# Nanobody side chains against ribosomal protein uL24

The target is large ribosomal subunit protein uL24 from a Chloroflexota bacterium: MSNKMKLNDNVWVIAGKDIGKKGQIISIDLNKNKALVSGVNIIKRHQAPRSQSDPGGIIEKEAFIHCSNLKVICPSCDSPTRVGFRLLNDGKRARYCKIQKCNEVID

The starting nanobody (VHH) is: QVQLVESGGGSVQAGGSLRLSCAASGVSDSSSIMGWFRQAPGKQREFVAAINVRVGTTYYADSVKGRFTITRDNAKNTMYLQMDSLKPEDTAVYYCNANDISYPSTASDYWGQGTQVTVSS

This is the structural model for those sequences.
Amino acid sequence: MSNKMKLNDNVWVIAGKDIGKKGQIISIDLNKNKALVSGVNIIKRHQAPRSQSDPGGIIEKEAFIHCSNLKVICPSCDSPTRVGFRLLNDGKRARYCKIQKCNEVID
Amino acid sequence: QVQLVESGGGSVQAGGSLRLSCAASGVSDSSSIMGWFRQAPGKQREFVAAINVRVGTTYYADSVKGRFTITRDNAKNTMYLQMDSLKPEDTAVYYCNANDISYPSTASDYWGQGTQVTVSS
Repeated sequence: MSNKMKLNDNVWVIAGKDIGKKGQIISIDLNKNKALVSGVNIIKRHQAPRSQSDPGGIIEKEAFIHCSNLKVICPSCDSPTRVGFRLLNDGKRARYCKIQKCNEVID
Repeated sequence: QVQLVESGGGSVQAGGSLRLSCAASGVSDSSSIMGWFRQAPGKQREFVAAINVRVGTTYYADSVKGRFTITRDNAKNTMYLQMDSLKPEDTAVYYCNANDISYPSTASDYWGQGTQVTVSS
């Protein structure tokens, strides 16, 4: 799970209050298995004024969502998918789409 | 171009059933996820159900799980939402949705015009 998602992945939310939304991973916390996803899990936060051009107020920003609520959208078949790993010819590990009709490398 | 047309909305008493249809054109090459959202007056649009049209996996909001069933007829390119055990809280405009793979935002998806569902006590 923690190695299956990477920065800039497109993901689809499969559970929780944001189910049915999609977005791009903008930050990932591998230790806690959580991610920030653009447009997903938006919370309101009070921000104090910082300057004449930044008067503060209530702002909206993404909060972390657990990666178990997400699936990677495969760029080859455009489907939310489970991610597997395989060794490439140069010995590097690459992610692949587990959908049998696709089975393409994601990376 | 993608076009989505909903039908099957109407008025029913609580405990009743309705079946919504979404006829799609152009979506099979542009989307792998089709589904339904709904919006009650004064509320934000909320997810109802979705189906992955490539593999058949279905997803449901907790508020409808066990009562609603999403299916798709690939030959007719039509998606259905069977709504059973309807409650007044299900009253809303129901929108057919297909994801746009080019954009990582639900707001950029393809949407139908909506069909009204009214459930009276």

Numbering is sequential along each chain, without an antibody scheme. The site centres on target W12, which binder I33, A50 and Y59 lie against. Target I19 and G20 meet the framework, target K22 meets CDR3, and the target's C77–P80 stretch touches all three CDRs.

All structures and binding effects here are computed, and none is measured. Each mutant is built on the baseline, meaning the best design so far.

## Around target W12 and P80

Carrying V53P+T57E+N99Q, the binder is predicted to hold the target more strongly than the starting design does, so this becomes the baseline. Binder N99 only grazes target K22, whereas the longer glutamine hydrogen-bonds to target W12 and the G20 backbone. Binder E57 adds a salt bridge to target K71, position 53 stays unengaged, and binder S32 loses its contacts. Either E57 or Q99 could explain the gain.

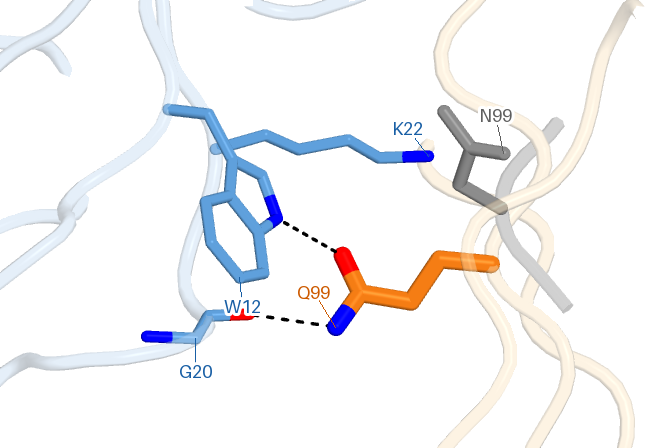
N99Q beside target W12, G20 and K22, with the old side chain gray, the new one orange and target residues blue. Throughout, dashed lines are the polar contacts of just the one model drawn; the text counts only contacts that most of the models share.

For S30L+Y59M, predicted binding goes down sharply. The mutant has no reliable placement, so only the old contacts offer clues. Binder S30 is peripheral, while Y59 rests on target W12 and I14, making the lost ring a tentative suspect.

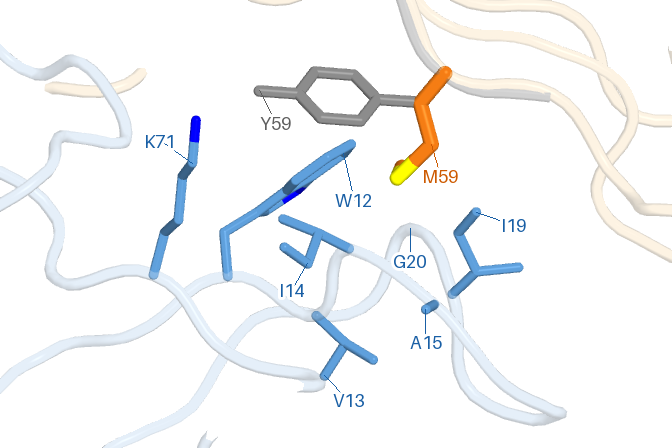
Y59M overlaid on the earlier pose, near target W12, I14 and K71.

The predicted outcome of N52F+Y59M+I101Y+P104S is no real change in binding, and the baseline stays. Binder M59 still covers target W12 and I14, so methionine can serve there in this setting. Binder F52 trades a hydrogen bond to target S79 for packing against W12, S79 and P80. Binder Y101 turns to target K22, and position 104 remains free. The pose moves and loses the E57 salt bridge and Q99's bond to W12, perhaps cancelling the added packing.

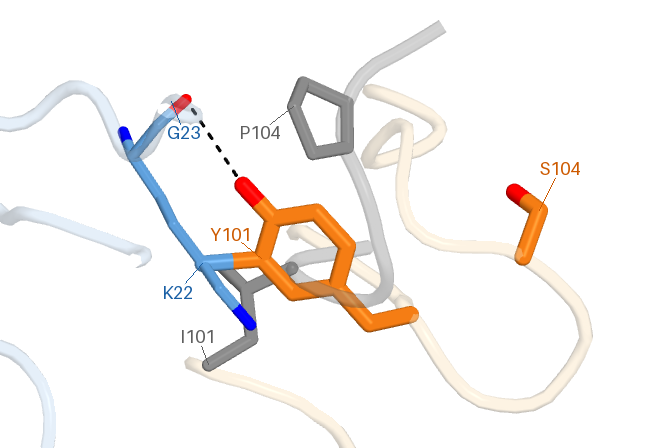
I101Y+P104S near target K22 and G23, with the old binder overlaid on the new pose.

With S31R+I101L in place, modelled binding rises, and both replacements carry forward. Binder I101 lies on target S79 and P80, while leucine reaches W12, I73 and P80. Branching farther from the backbone plausibly suits that hydrophobic patch. Binder R31 only brushes target C77 and D78, so leucine is the likelier contributor.

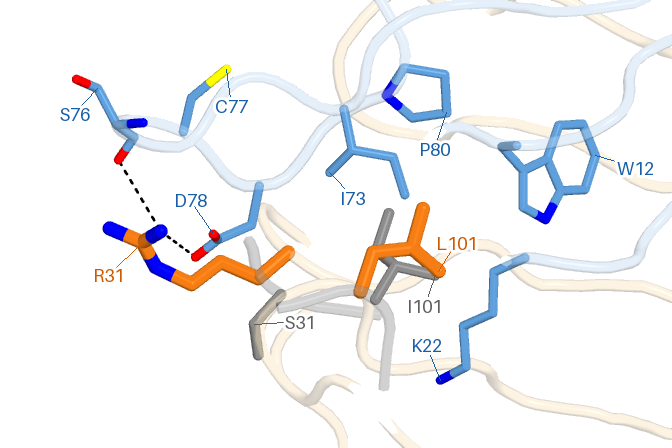
S31R+I101L with target W12, I73, D78 and P80.

## Charged and polar contacts across the CDRs

If R31Q+I33E+R54Y+D109V is made, binding is expected to be much poorer, and no dependable complex emerges. I33E puts a carboxylate where isoleucine covers target W12 and P80, and burying charge is usually costly. D109V also removes the salt bridge to target K22. Either could be responsible.

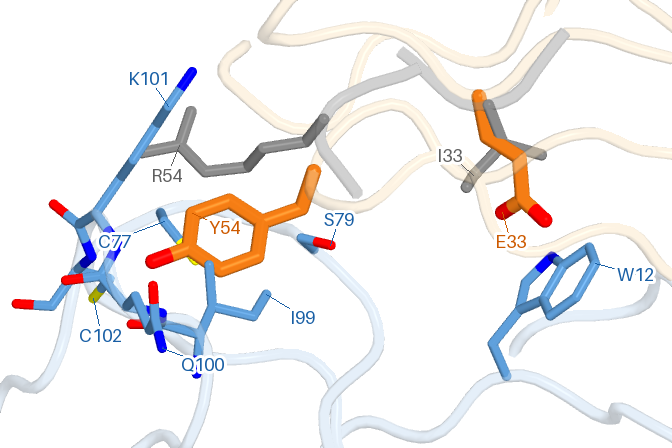
I33E+R54Y overlaid on the earlier pose, near target W12, C77 and I99.

The computed effect of E57Y+Y59F+Q99D+S102H, judged against the baseline, is a large reduction in binding. The bound geometry is uncertain, but two partners for target K71 are gone: the binder's E57 carboxylate and Y59 hydroxyl. Aspartate at 99 also lacks glutamine's ability to donate a hydrogen bond to the target G20 backbone.

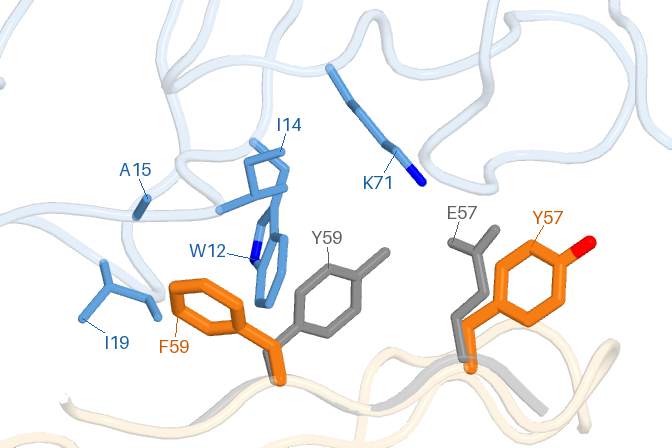
E57Y+Y59F overlaid on the earlier pose, near target W12, I14 and K71.

Carrying A50E+N52T+S102D+D109Q, the binder forms a far weaker predicted interaction, with no settled pose. Misplaced charge is a reasonable guess. One acid replaces the small alanine against target W12, another lands beside target D78, and the acid paired with target K22 disappears.

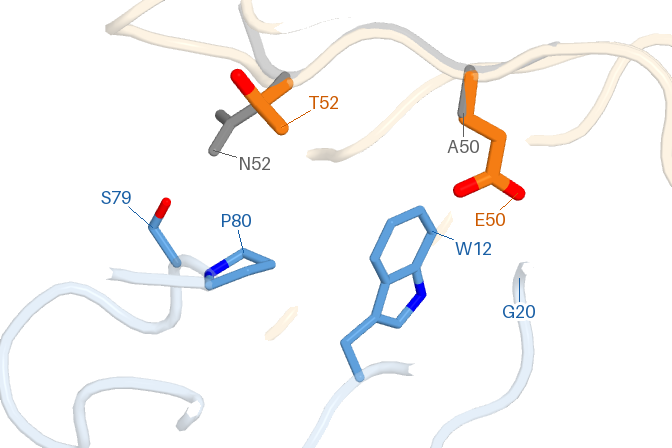
A50E+N52T overlaid on the earlier pose, near target W12, S79 and P80.

For R54K+Q99N+S108G+D109N, computed binding goes down. Target K22 loses its salt bridge from binder D109 and its hydrogen bond from S108. Binder N99 keeps the bond to target G20 and picks up K22, but releases W12. The pose also shifts, and binder K54 lacks arginine's contacts with target C77, S79 and I99. New framework packing on W12 apparently cannot compensate.

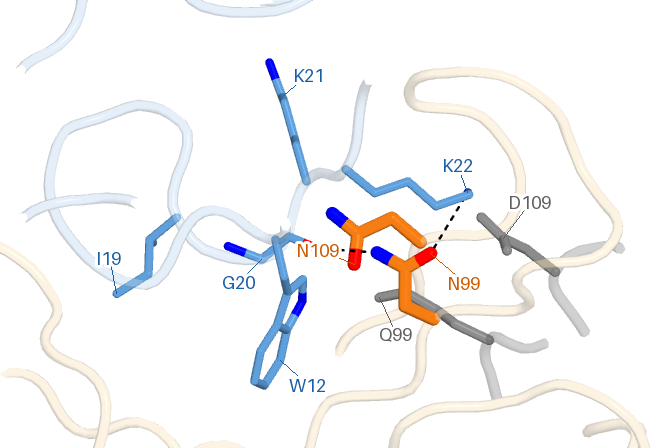
Q99N+D109N with target W12, G20, K21 and K22.

## CDR2 and the loops around target C77

The predicted outcome of V55Y is a gain in binding, giving a new baseline. Valine reaches only target I99, while tyrosine spans target C77, S79, I99 and K101. Neighbouring binder R54 gives up some packing, but this lone replacement clearly earns the credit, probably because a broad ring bridges both target loops.

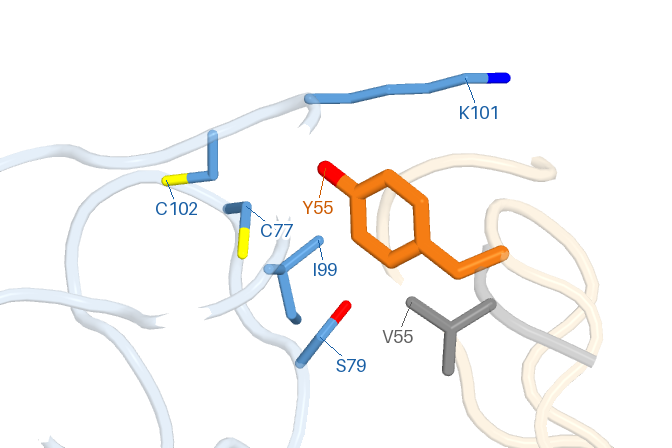
V55Y among target C77, S79, I99 and K101.

With Y55Q+L101M+S105V in place, predicted binding stays about level, and the baseline is kept. Binder Q55 retreats to target I99 alone. M101 preserves the hydrophobic contacts with target W12, I73 and P80, and V105 keeps a backbone hydrogen bond to target K22. The contacts do not explain why losing the ring carries no net cost.

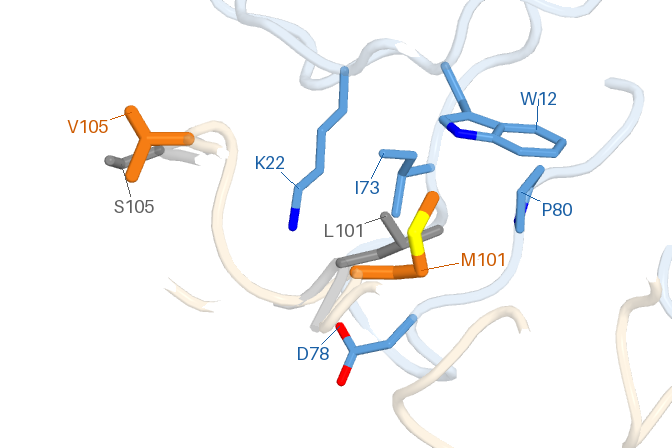
L101M+S105V with target W12, K22, I73 and P80.

## CDR3 and target K22

If L101R+S102G+P104S+S108V is made, binding is expected to be far poorer. Without a trustworthy pose, the likely problems are a positive charge on the hydrophobic patch beside target K22, and the loss of the binder S108 hydroxyl that can bond to that lysine.

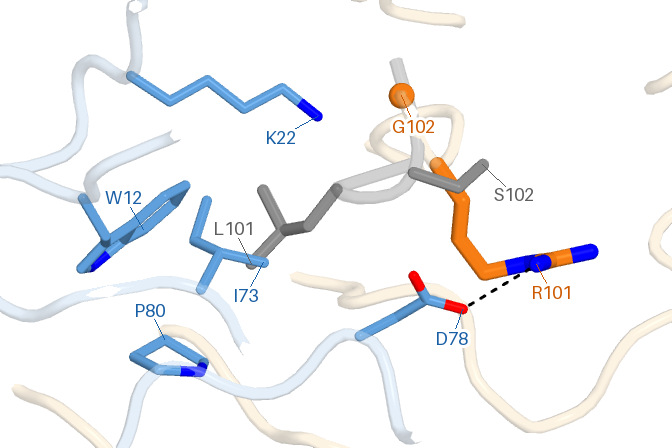
L101R+S102G with target W12, K22, I73 and D78.

The modelled effect of Q99N+S105P+D109N is a steep reduction in binding, leaving the placement unresolved. Target K22 is again a plausible link: asparagine at binder 109 cannot form its salt bridge, and proline may distort the backbone through which binder 105 bonds to it. The amide at 99 also loses reach.

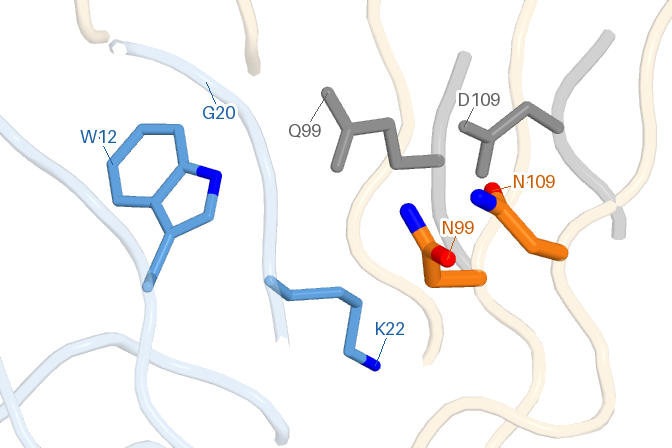
Q99N+D109N beside target W12, G20 and K22.

Carrying N52T+Y55V+Q99I+S108D, the binder is predicted to bind much more weakly than the baseline. Target K22 loses its polar links to binder 105, 108 and 109, and the added acid finds no steady partner. Binder T52 and I99 offer packing in place of hydrogen bonds, while V55 touches only target I99. This suggests that K22 needs well-positioned partners more than extra negative charge.

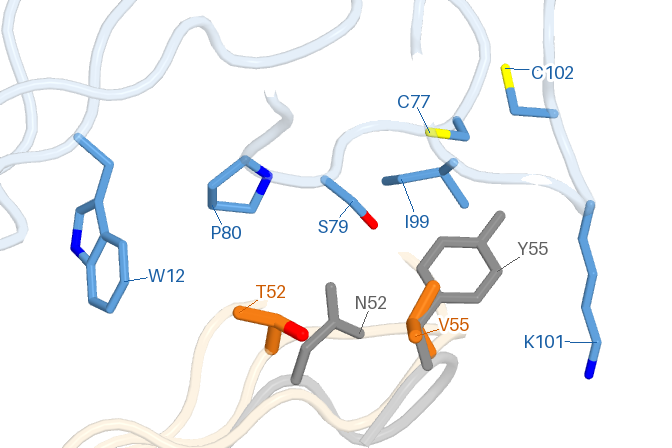
N52T+Y55V with target C77, S79, P80 and I99.

For D29F+Q99N+Y103P+D109N, predicted binding goes down heavily, and no convincing complex forms. Binder D29 has no lasting contact to lose. The other replacements shorten the amide at 99, constrain a backbone position bonded to target K22, and neutralize that lysine's partner, which probably matters more.

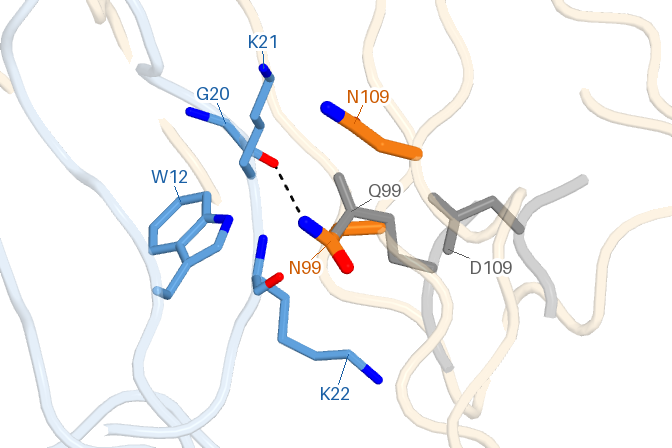
Q99N+D109N near target W12, G20, K21 and K22.

## Along target C77–P80

The computed outcome of D29F+N52P+R54K+Y55W is a gain in binding, and this mutant becomes the baseline. Binder W55 lies against target C77, K101 and C102, and K54 also meets C77. Binder P52 exchanges a hydrogen bond for packing on target S79 and P80. Target D78 gains a salt bridge from binder R31 and contact with P53, although binder L101 leaves W12 and P80. Since F29 stays off the target, the reshaped CDR2 is the probable source.

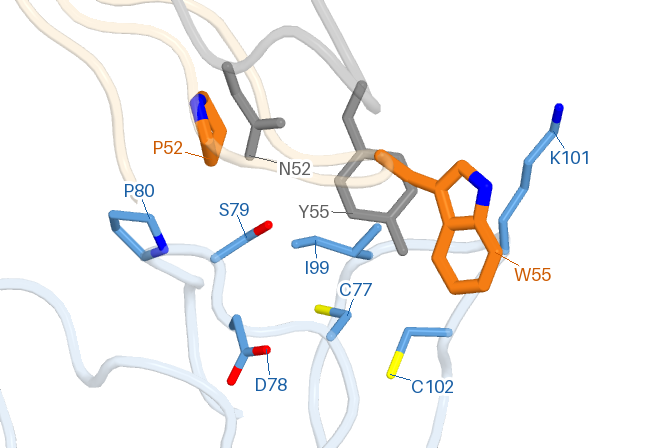
N52P+Y55W with target C77, S79, P80, K101 and C102.

With R31I+G56R+L101N in place, predicted binding falls a long way. Binder I31 still touches target D78 but cannot pair with its charge, and R56 loses glycine's backbone hydrogen bond to target S79. Binder N101 gains hydrogen bonds to target K22 and the D78 backbone while leaving I73. Those additions seem too little to offset the losses.

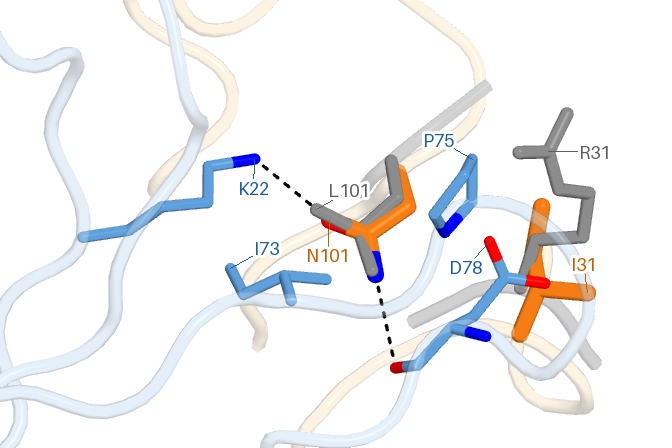
R31I+L101N with target K22, I73 and D78.

## The whole interface

The best design carries D29F+S31R+N52P+V53P+R54K+V55W+T57E+N99Q+I101L and is predicted to bind far better than the start, with a confidently modelled interface.

Its sequence is: QVQLVESGGGSVQAGGSLRLSCAASGVSFSRSIMGWFRQAPGKQREFVAAIPPKWGETYYADSVKGRFTITRDNAKNTMYLQMDSLKPEDTAVYYCNAQDLSYPSTASDYWGQGTQVTVSS

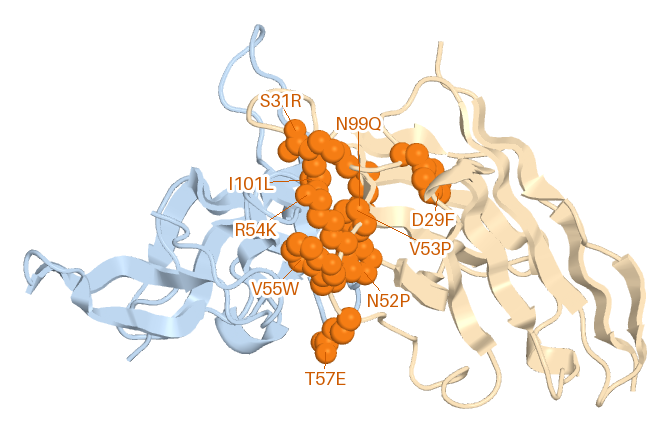
The final complex, with the target pale blue, the binder pale orange and side chains that differ from the start as orange spheres.

The predictions favor nonpolar and aromatic cover for target W12, supplied by binder I33, F47, A50 and Y59, plus a hydrophobic residue such as leucine at 101 facing target I73. They favor a large aromatic at binder 55 against the loops around target C77. V55Y is the only replacement tested alone, so the other preferences are inferences.

Among polar contacts, they favor binder Q99 for target W12 and G20, E57 for target K71, and R31 for target D78, with G56 offering its backbone to target S79. Binder D109 is also worth keeping: its salt bridge is not among the final contacts, but every mutant replacing it fares worse, as does every mutant replacing Q99.

They argue against acids at binder 33 or 50, arginine at 101, and prolines at 103 or 105, where the CDR3 backbone can engage target K22.